Mutational analysis of a minibinder against the phosphohistidine phosphatase SixA

Target, SixA from Alteromonadales: MQIYIMRHGQAEMMAYSDAERNLTDIGREESELMAKYLLKQKVSFDAVLISPYVRAQQTWESVSPFFEGITNIQTLPCLTPSGSARDTVDEIFALQAQGLKSILIVSHLPLVGYIVGELAPAAGVPAFSTSAVGHISLNDEDGFAQLLSLTTVPQIII

Starting minibinder, 84 residues: SRLRELLAKLERLIRELRRRGADPLTVRALETPHRAAVVVARRGEANPEYLRSAEKIARILARAVRRFMRENGLEEYARRVLGV

Co-folded model of the target and the binder:
Amino acid sequence: MQIYIMRHGQAEMMAYSDAERNLTDIGREESELMAKYLLKQKVSFDAVLISPYVRAQQTWESVSPFFEGITNIQTLPCLTPSGSARDTVDEIFALQAQGLKSILIVSHLPLVGYIVGELAPAAGVPAFSTSAVGHISLNDEDGFAQLLSLTTVPQIII
Amino acid sequence: SRLRELLAKLERLIRELRRRGADPLTVRALETPHRAAVVVARRGEANPEYLRSAEKIARILARAVRRFMRENGLEEYARRVLGV
């Protein structure tokens, strides 16, 4: 199973509450650029798991036009900034057991790094820039996970 | 249940790998899906489809545990505990 862990795009500093902070125009553009890159690499998704926070939902809204036909899209409370990496990983294994081959997760710092560390301890807890995507391979035969890449927007502009 | 027994056997084998000084990062990588299988199995009380999911997680984990037991000279012990 292929697991793509994405940090939300750049968000505005000002909002009525943290959960309601919107993406900036740059944040939407970053997310679209990352989506185009992933599509060019022939990435696809069987399911999408998204934080309930507005900026994560808006990140998916910017990405979704490039990935049609996805019916399994879930908003998960465990993906909030203070959410649970353990609960997220438990859900990942449940999806693997259901036969899903590729998933996208849209979440926040520090949680995106903790999810990597929980799945693939040898990778540690990497830092994510906005709209960055970590690619983890979870082997369906032996259950070992490996961080294959962490792609950032500056890397794909070049 | 057969699933509960399998998960208990797998927990025993993972503990033995730790006691034998297996790589701590490898032990953590086995403990994570073991916890996931236990948690997903509990969901089976409300939705029986999760029991099938937990069984699949446990079968994949069993292959990984057997591999690491073999790499640590414990393959025969693992086969005996798992009943294979």

The target site comprises a helical stretch from Arg86 to Gln98, a second from Gly117 to Ala122, and an acidic loop, Asp140 to Asp142, leading into a strand bearing Phe144. The binder faces it with helices 2 and 3. Residues cited with numbers of 86 or above belong to the target, and the rest to the binder. All structures and changes in binding described here are predictions, with no measurement behind them. Each candidate is compared with the parent sequence, the best design up to that point.

1. Benchmarked against the parent sequence, the R35F candidate ranks far lower for predicted binding. Binder Arg35, on helix 2, forms salt bridges with target Asp90 and Glu118 while lying against the like-charged Arg86. Phenylalanine can pair with neither carboxylate, which probably explains why the candidate cannot be placed reliably on the target.

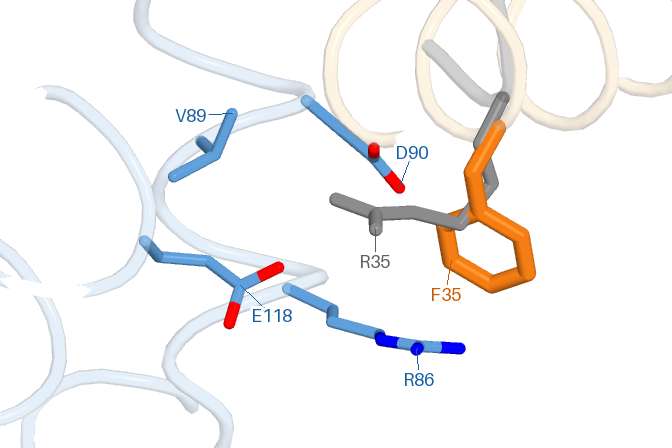
R35F beside target Arg86, Asp90 and Glu118, with the old side chain gray, the new one orange and target residues blue. Each close-up shows one of several predicted models, with close polar atoms joined by dashes; the text follows the consensus of the predictions, so the two can differ.

2. The modelled interaction of the R35M, I57E, F68M candidate is much weaker than that of the parent sequence, and its binding mode is uncertain. The Arg35 charge is again removed, an acid replaces the isoleucine resting on target Phe93 and Ala97, and the ring meeting target Phe144 is gone. Their separate costs cannot be resolved.

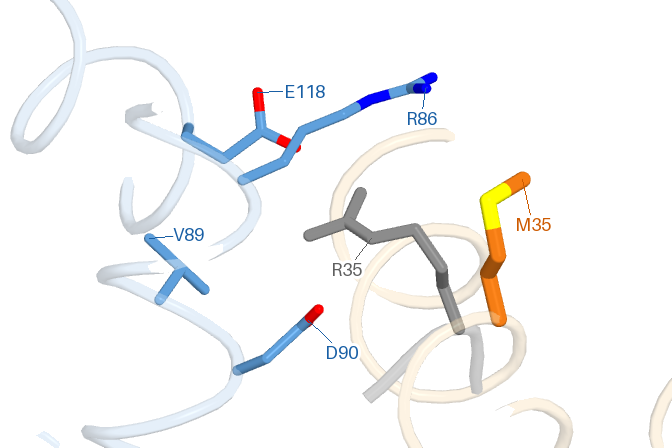
R35M, overlaid on the parent's pose, near target Arg86, Asp90 and Glu118.

3. Were the binder to take on T32K, P33M and V40F, the expected result would be a loss of binding. All three helix 2 positions gain contact: Lys32 with target Phe93 and the Glu118 backbone, Met33 with Asp142, and Phe40 with Asp90, Glu91 and Ala94. However, the binder shifts, separating Leu25 from Ala122, Leu30 from Phe144 and Val39 from Asp90. The added bulk appears to displace existing packing.

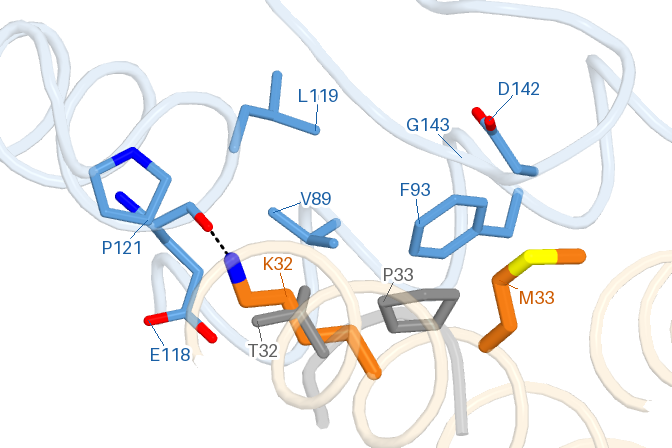
T32K and P33M with target Phe93, Glu118 and Asp142.

4. The L25S candidate ranks below the parent sequence for computed binding. Leu25, on binder helix 2, covers target Pro121 and Ala122, whereas serine reaches only Ala122. A short polar side chain is probably a poor cover for this nonpolar patch.

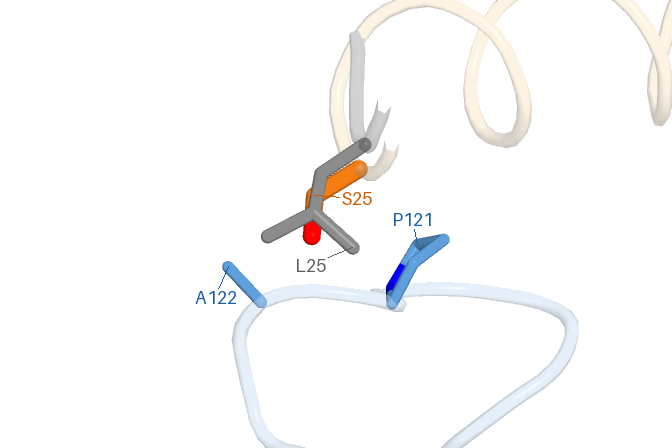
L25S with target Pro121 and Ala122.

5. The F68Y candidate roughly keeps the predicted binding strength of the parent sequence and is not retained. Phe68, on binder helix 3, rests against target Phe144, which tyrosine only grazes. Close contact between these rings therefore seems dispensable.

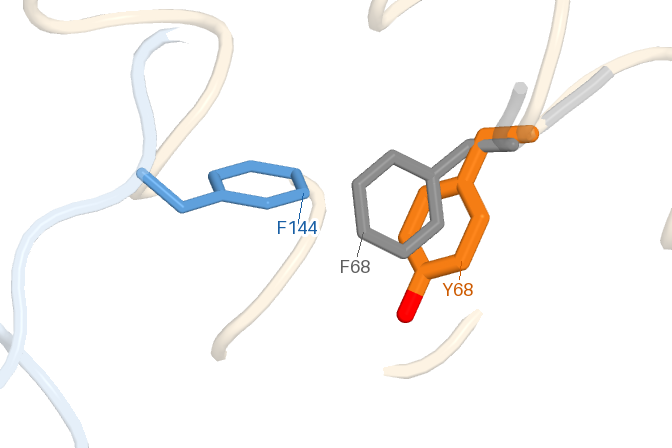
F68Y with target Phe144.

6. Adopting T32S is predicted to improve binding. Thr32, on binder helix 2, only brushes target Val89, Phe93 and Glu118, while serine hydrogen-bonds to both the side chain and the backbone of Glu118. Removing the methyl group plausibly frees the hydroxyl to approach these partners. Elsewhere, binder Thr26 meets Phe144 as Phe68 eases away from it, and Ile60 loses its contact with Asp142. This candidate becomes the parent sequence.

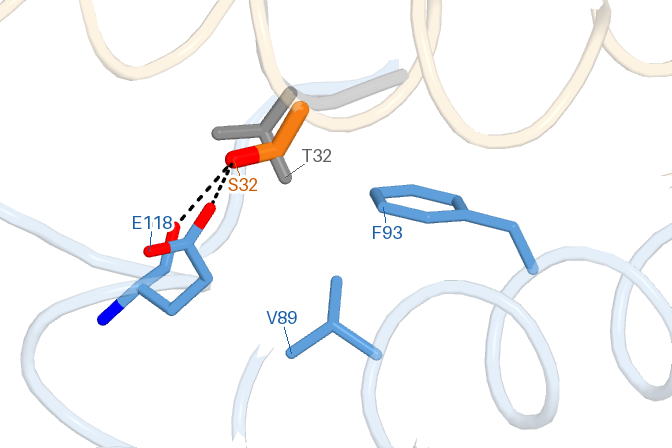
T32S with target Val89, Phe93 and Glu118.

7. Set against the new parent sequence, the R28E, V39A, R63Q candidate ranks far lower for modelled binding. Glu28 still lies on target Pro121, but Ala39 scarcely reaches Asp90, and Gln63 lacks the hydrogen bonds of Arg63 to the Asp140 and Glu141 backbone. The salt bridge from Arg35 to Asp90 also disappears. Removing two arginines and adding an acid probably suits this acidic site poorly, although no single mutation can be blamed.

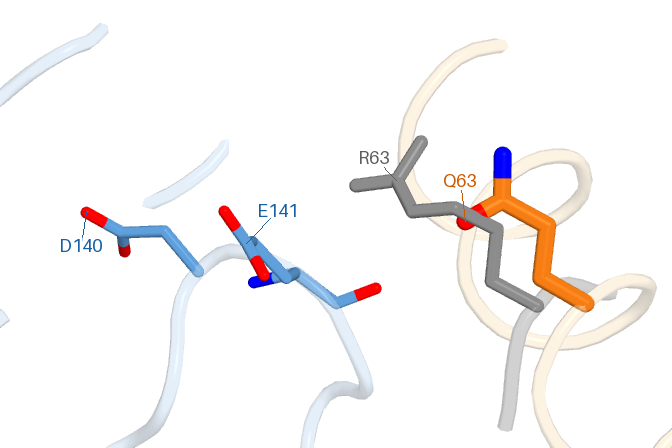
R63Q with target Asp140 and Glu141.

8. The computed interaction of the E16F, P33M, H34Y candidate is about as strong as that of the parent sequence, which is kept. Binder positions 16 and 34 make no consistent target contact before or after. Met33 preserves proline's contact with target Phe93 and extends to Gly143 and Phe144, but Ala29 leaves Pro121 and Ser32 loses its bond to the Glu118 backbone. The gains and losses may cancel.

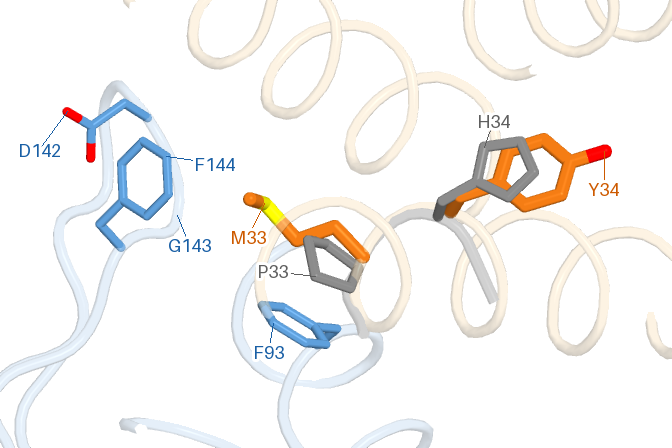
P33M and H34Y with target Phe93, Gly143 and Phe144.

9. Were the binder to acquire L30Y, V40R and I57V, a large loss of binding would be expected. In the parent sequence, Leu30 meets target Phe144, Val40 skims Asp90 and Ala94, and Ile57 sits on Phe93 and Ala97. The candidate yields no dependable complex, so crowding at positions 30 and 40 and thinner packing at 57 remain conjectures.

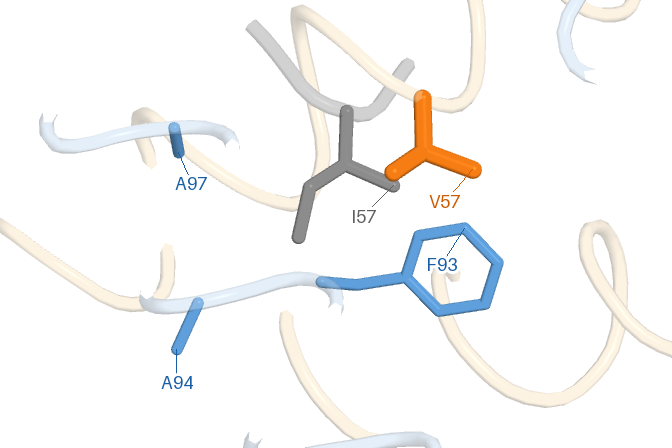
I57V with target Phe93, Ala94 and Ala97.

10. Compared with the parent sequence, the R35N candidate ranks lower for predicted binding. Asparagine stays against target Arg86 and hydrogen-bonds to Asp90, but the salt bridges to Asp90 and Glu118 are lost. Together with the phenylalanine result, this suggests that a neutral polar group partly substitutes, while spanning both acids takes a long, positive side chain.

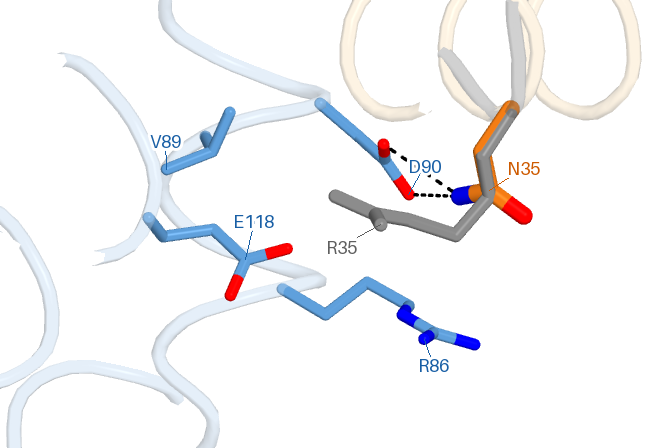
R35N with target Arg86, Asp90 and Glu118.

11. The modelled interaction of the P33Q, S53I, A64G candidate gains strength over the parent sequence. On helix 3, Ser53 has only glancing contact with target Ala97 and Gln98, whereas isoleucine settles against Ala94 and Gln98. Gln33 keeps the Phe93 contact, and Gly64 largely gives up Phe144. Binder Arg35 adds a hydrogen bond to the Arg86 backbone and Ile60 meets Gln96 and Asp142, although Ser32 loses its backbone bond and Ile57 leaves Ala97. Added burial by Ile53 is a plausible contributor, but is not isolated. All three mutations enter the parent sequence.

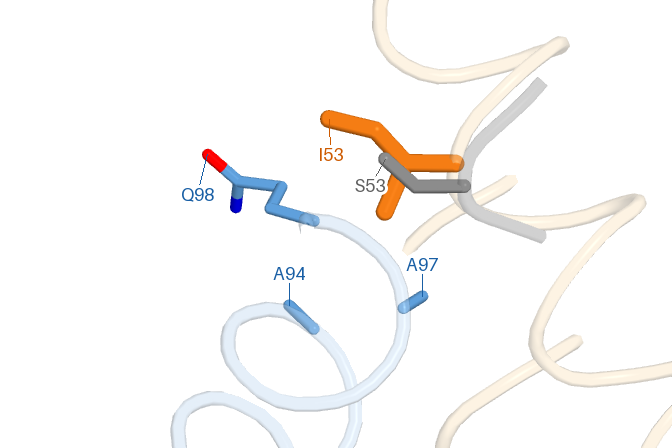
S53I with target Ala94, Ala97 and Gln98.

12. Introducing A29Q, Q33P and F68A leaves predicted binding essentially unchanged, and the parent sequence stands. Gln29 retains target Pro121 and adds Phe144 and a hydrogen bond to the Ala145 backbone. Pro33 touches Phe93 as glutamine does, while Ala68 drops a marginal contact with Phe144. Neither Gln33 nor Phe68 appears essential, though Gln29 could be compensating.

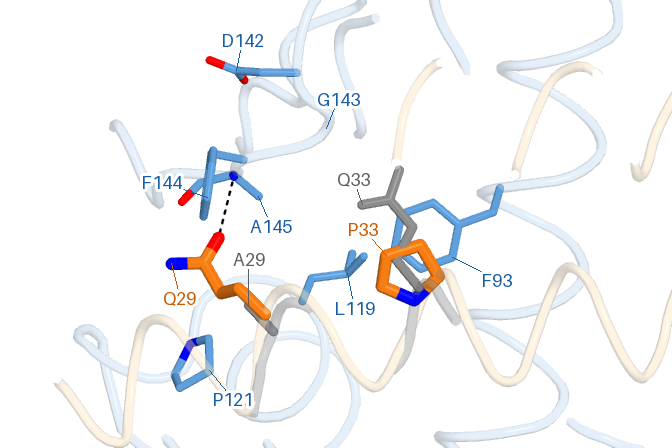
A29Q and Q33P with target Phe93, Pro121, Phe144 and Ala145.

13. Benchmarked against the parent sequence, the G64V candidate ranks lower for computed binding. Valine presses on target Asp142 and Phe144, which glycine hardly reaches. Binder Ala29 moves from Pro121 to Phe144 and Gln33 gains contacts, but Ile60 leaves Gln96 and Arg63 loses its bond to the Asp140 backbone. A branched side chain here may wedge helix 3 out of its preferred position.

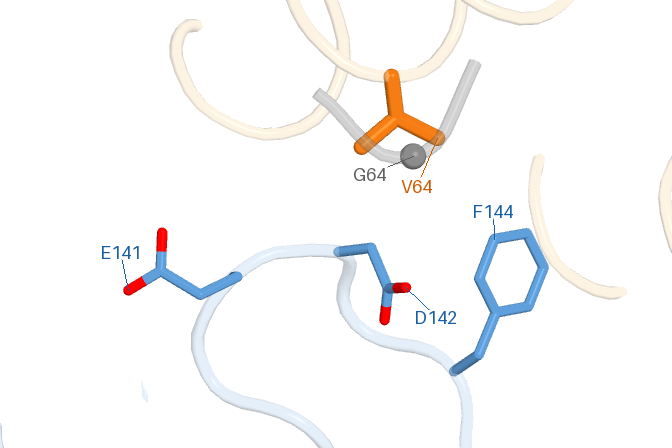
G64V with target Glu141, Asp142 and Phe144.

14. The V39Q, I60T, R63Q candidate approximately holds the predicted binding strength of the parent sequence and is not carried forward. Gln39 maintains the contact with target Asp90, and Thr60 keeps Asp142 but not Gln96. Gln63 forfeits the hydrogen bonds to the loop backbone, so these seem expendable here and are unlikely to explain candidate 7 on their own.

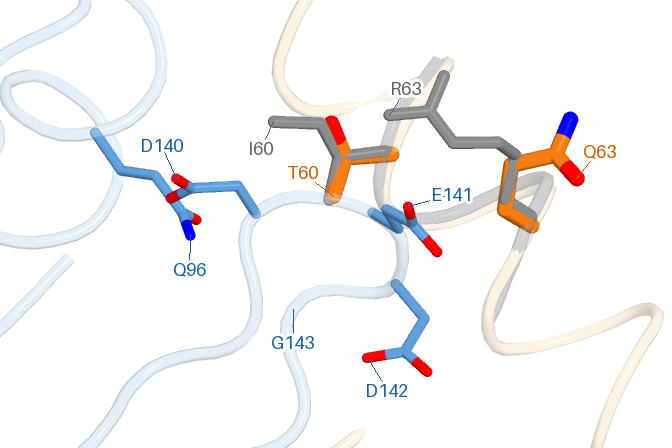
I60T and R63Q with target Gln96, Asp140, Glu141 and Asp142.

15. Were the binder to take on A29R, I53A and I60N, modelled binding would fall sharply. Arg29 touches target Phe144 as well as Pro121. Asn60 leaves Gln96 for Glu141 and bonds to the Asp140 backbone, which Arg63 releases. Ala53 retains little of isoleucine's packing against Ala94 and Gln98. Losing both isoleucines may outweigh the new contacts, and the tolerance of Thr60 in candidate 14 points tentatively to position 53.

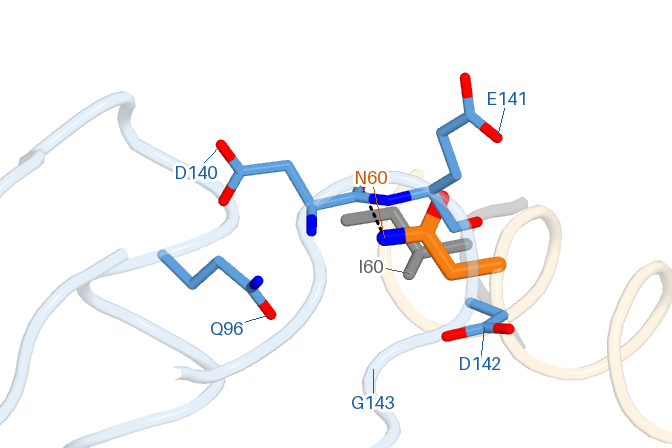
I60N with target Gln96, Asp140, Glu141 and Asp142.

16. Relative to the parent sequence, the E16F, V39L, G64V candidate ranks far lower for predicted binding. In the parent, Glu16 has no stable target contact, Val39 lies on target Asp90, and Gly64 grazes Asp142 and Phe144. No trustworthy bound arrangement emerges for the candidate. G64V is unfavorable alone, and a larger residue at 39 may add strain, but the contacts cannot establish this.

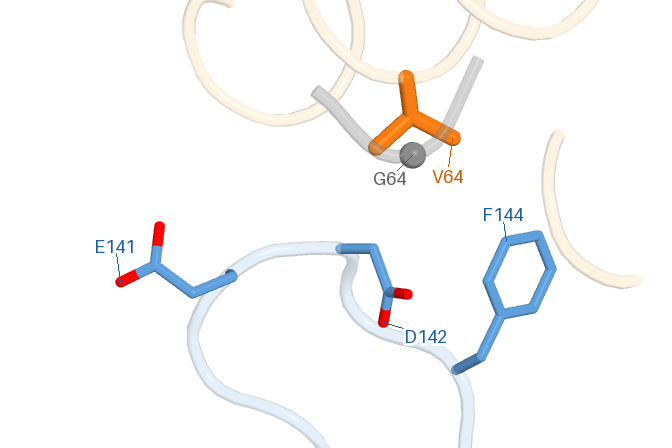
G64V beside target Glu141, Asp142 and Phe144.

The best design is candidate 11, carrying T32S, P33Q, S53I and A64G. Its interface is modelled with confidence, and its predicted binding is far better than that of the starting minibinder.

Final sequence: SRLRELLAKLERLIRELRRRGADPLTVRALESQHRAAVVVARRGEANPEYLRIAEKIARILARGVRRFMRENGLEEYARRVLGV

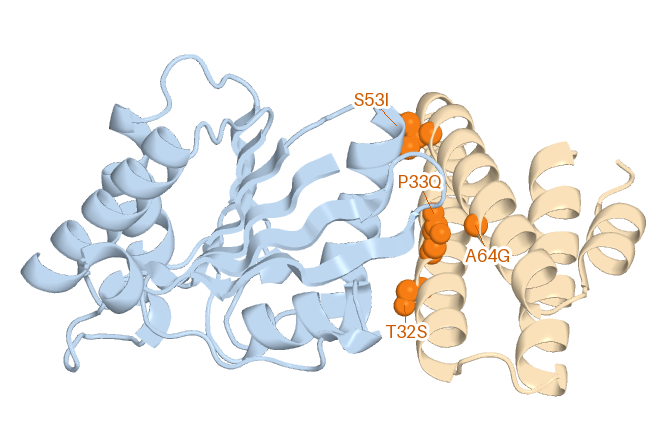
The final complex, with the target pale blue, the binder pale orange and side chains that differ from the start as orange spheres.

Against this site, the predictions favor a polar anchor on binder helix 2: arginine at 35 to bridge target Asp90 and Glu118, and serine at 32 to hydrogen-bond to Glu118. They also favor leucine over serine at 25, covering Pro121 and Ala122. Single mutations support all three choices. Combined mutations suggest a sizeable hydrophobic residue at 53 against Ala94 and Gln98, and keeping isoleucine at 57 against Phe93. Binder Arg43 and Arg67 form further salt bridges with Glu91 and Asp142, although their contribution is untested. Positions 33 and 68 appear more permissive. The predictions disfavor replacing Arg35, putting valine in place of a very small residue at 64 and, less certainly, making the binding face more acidic or adding bulk at 32 and 40.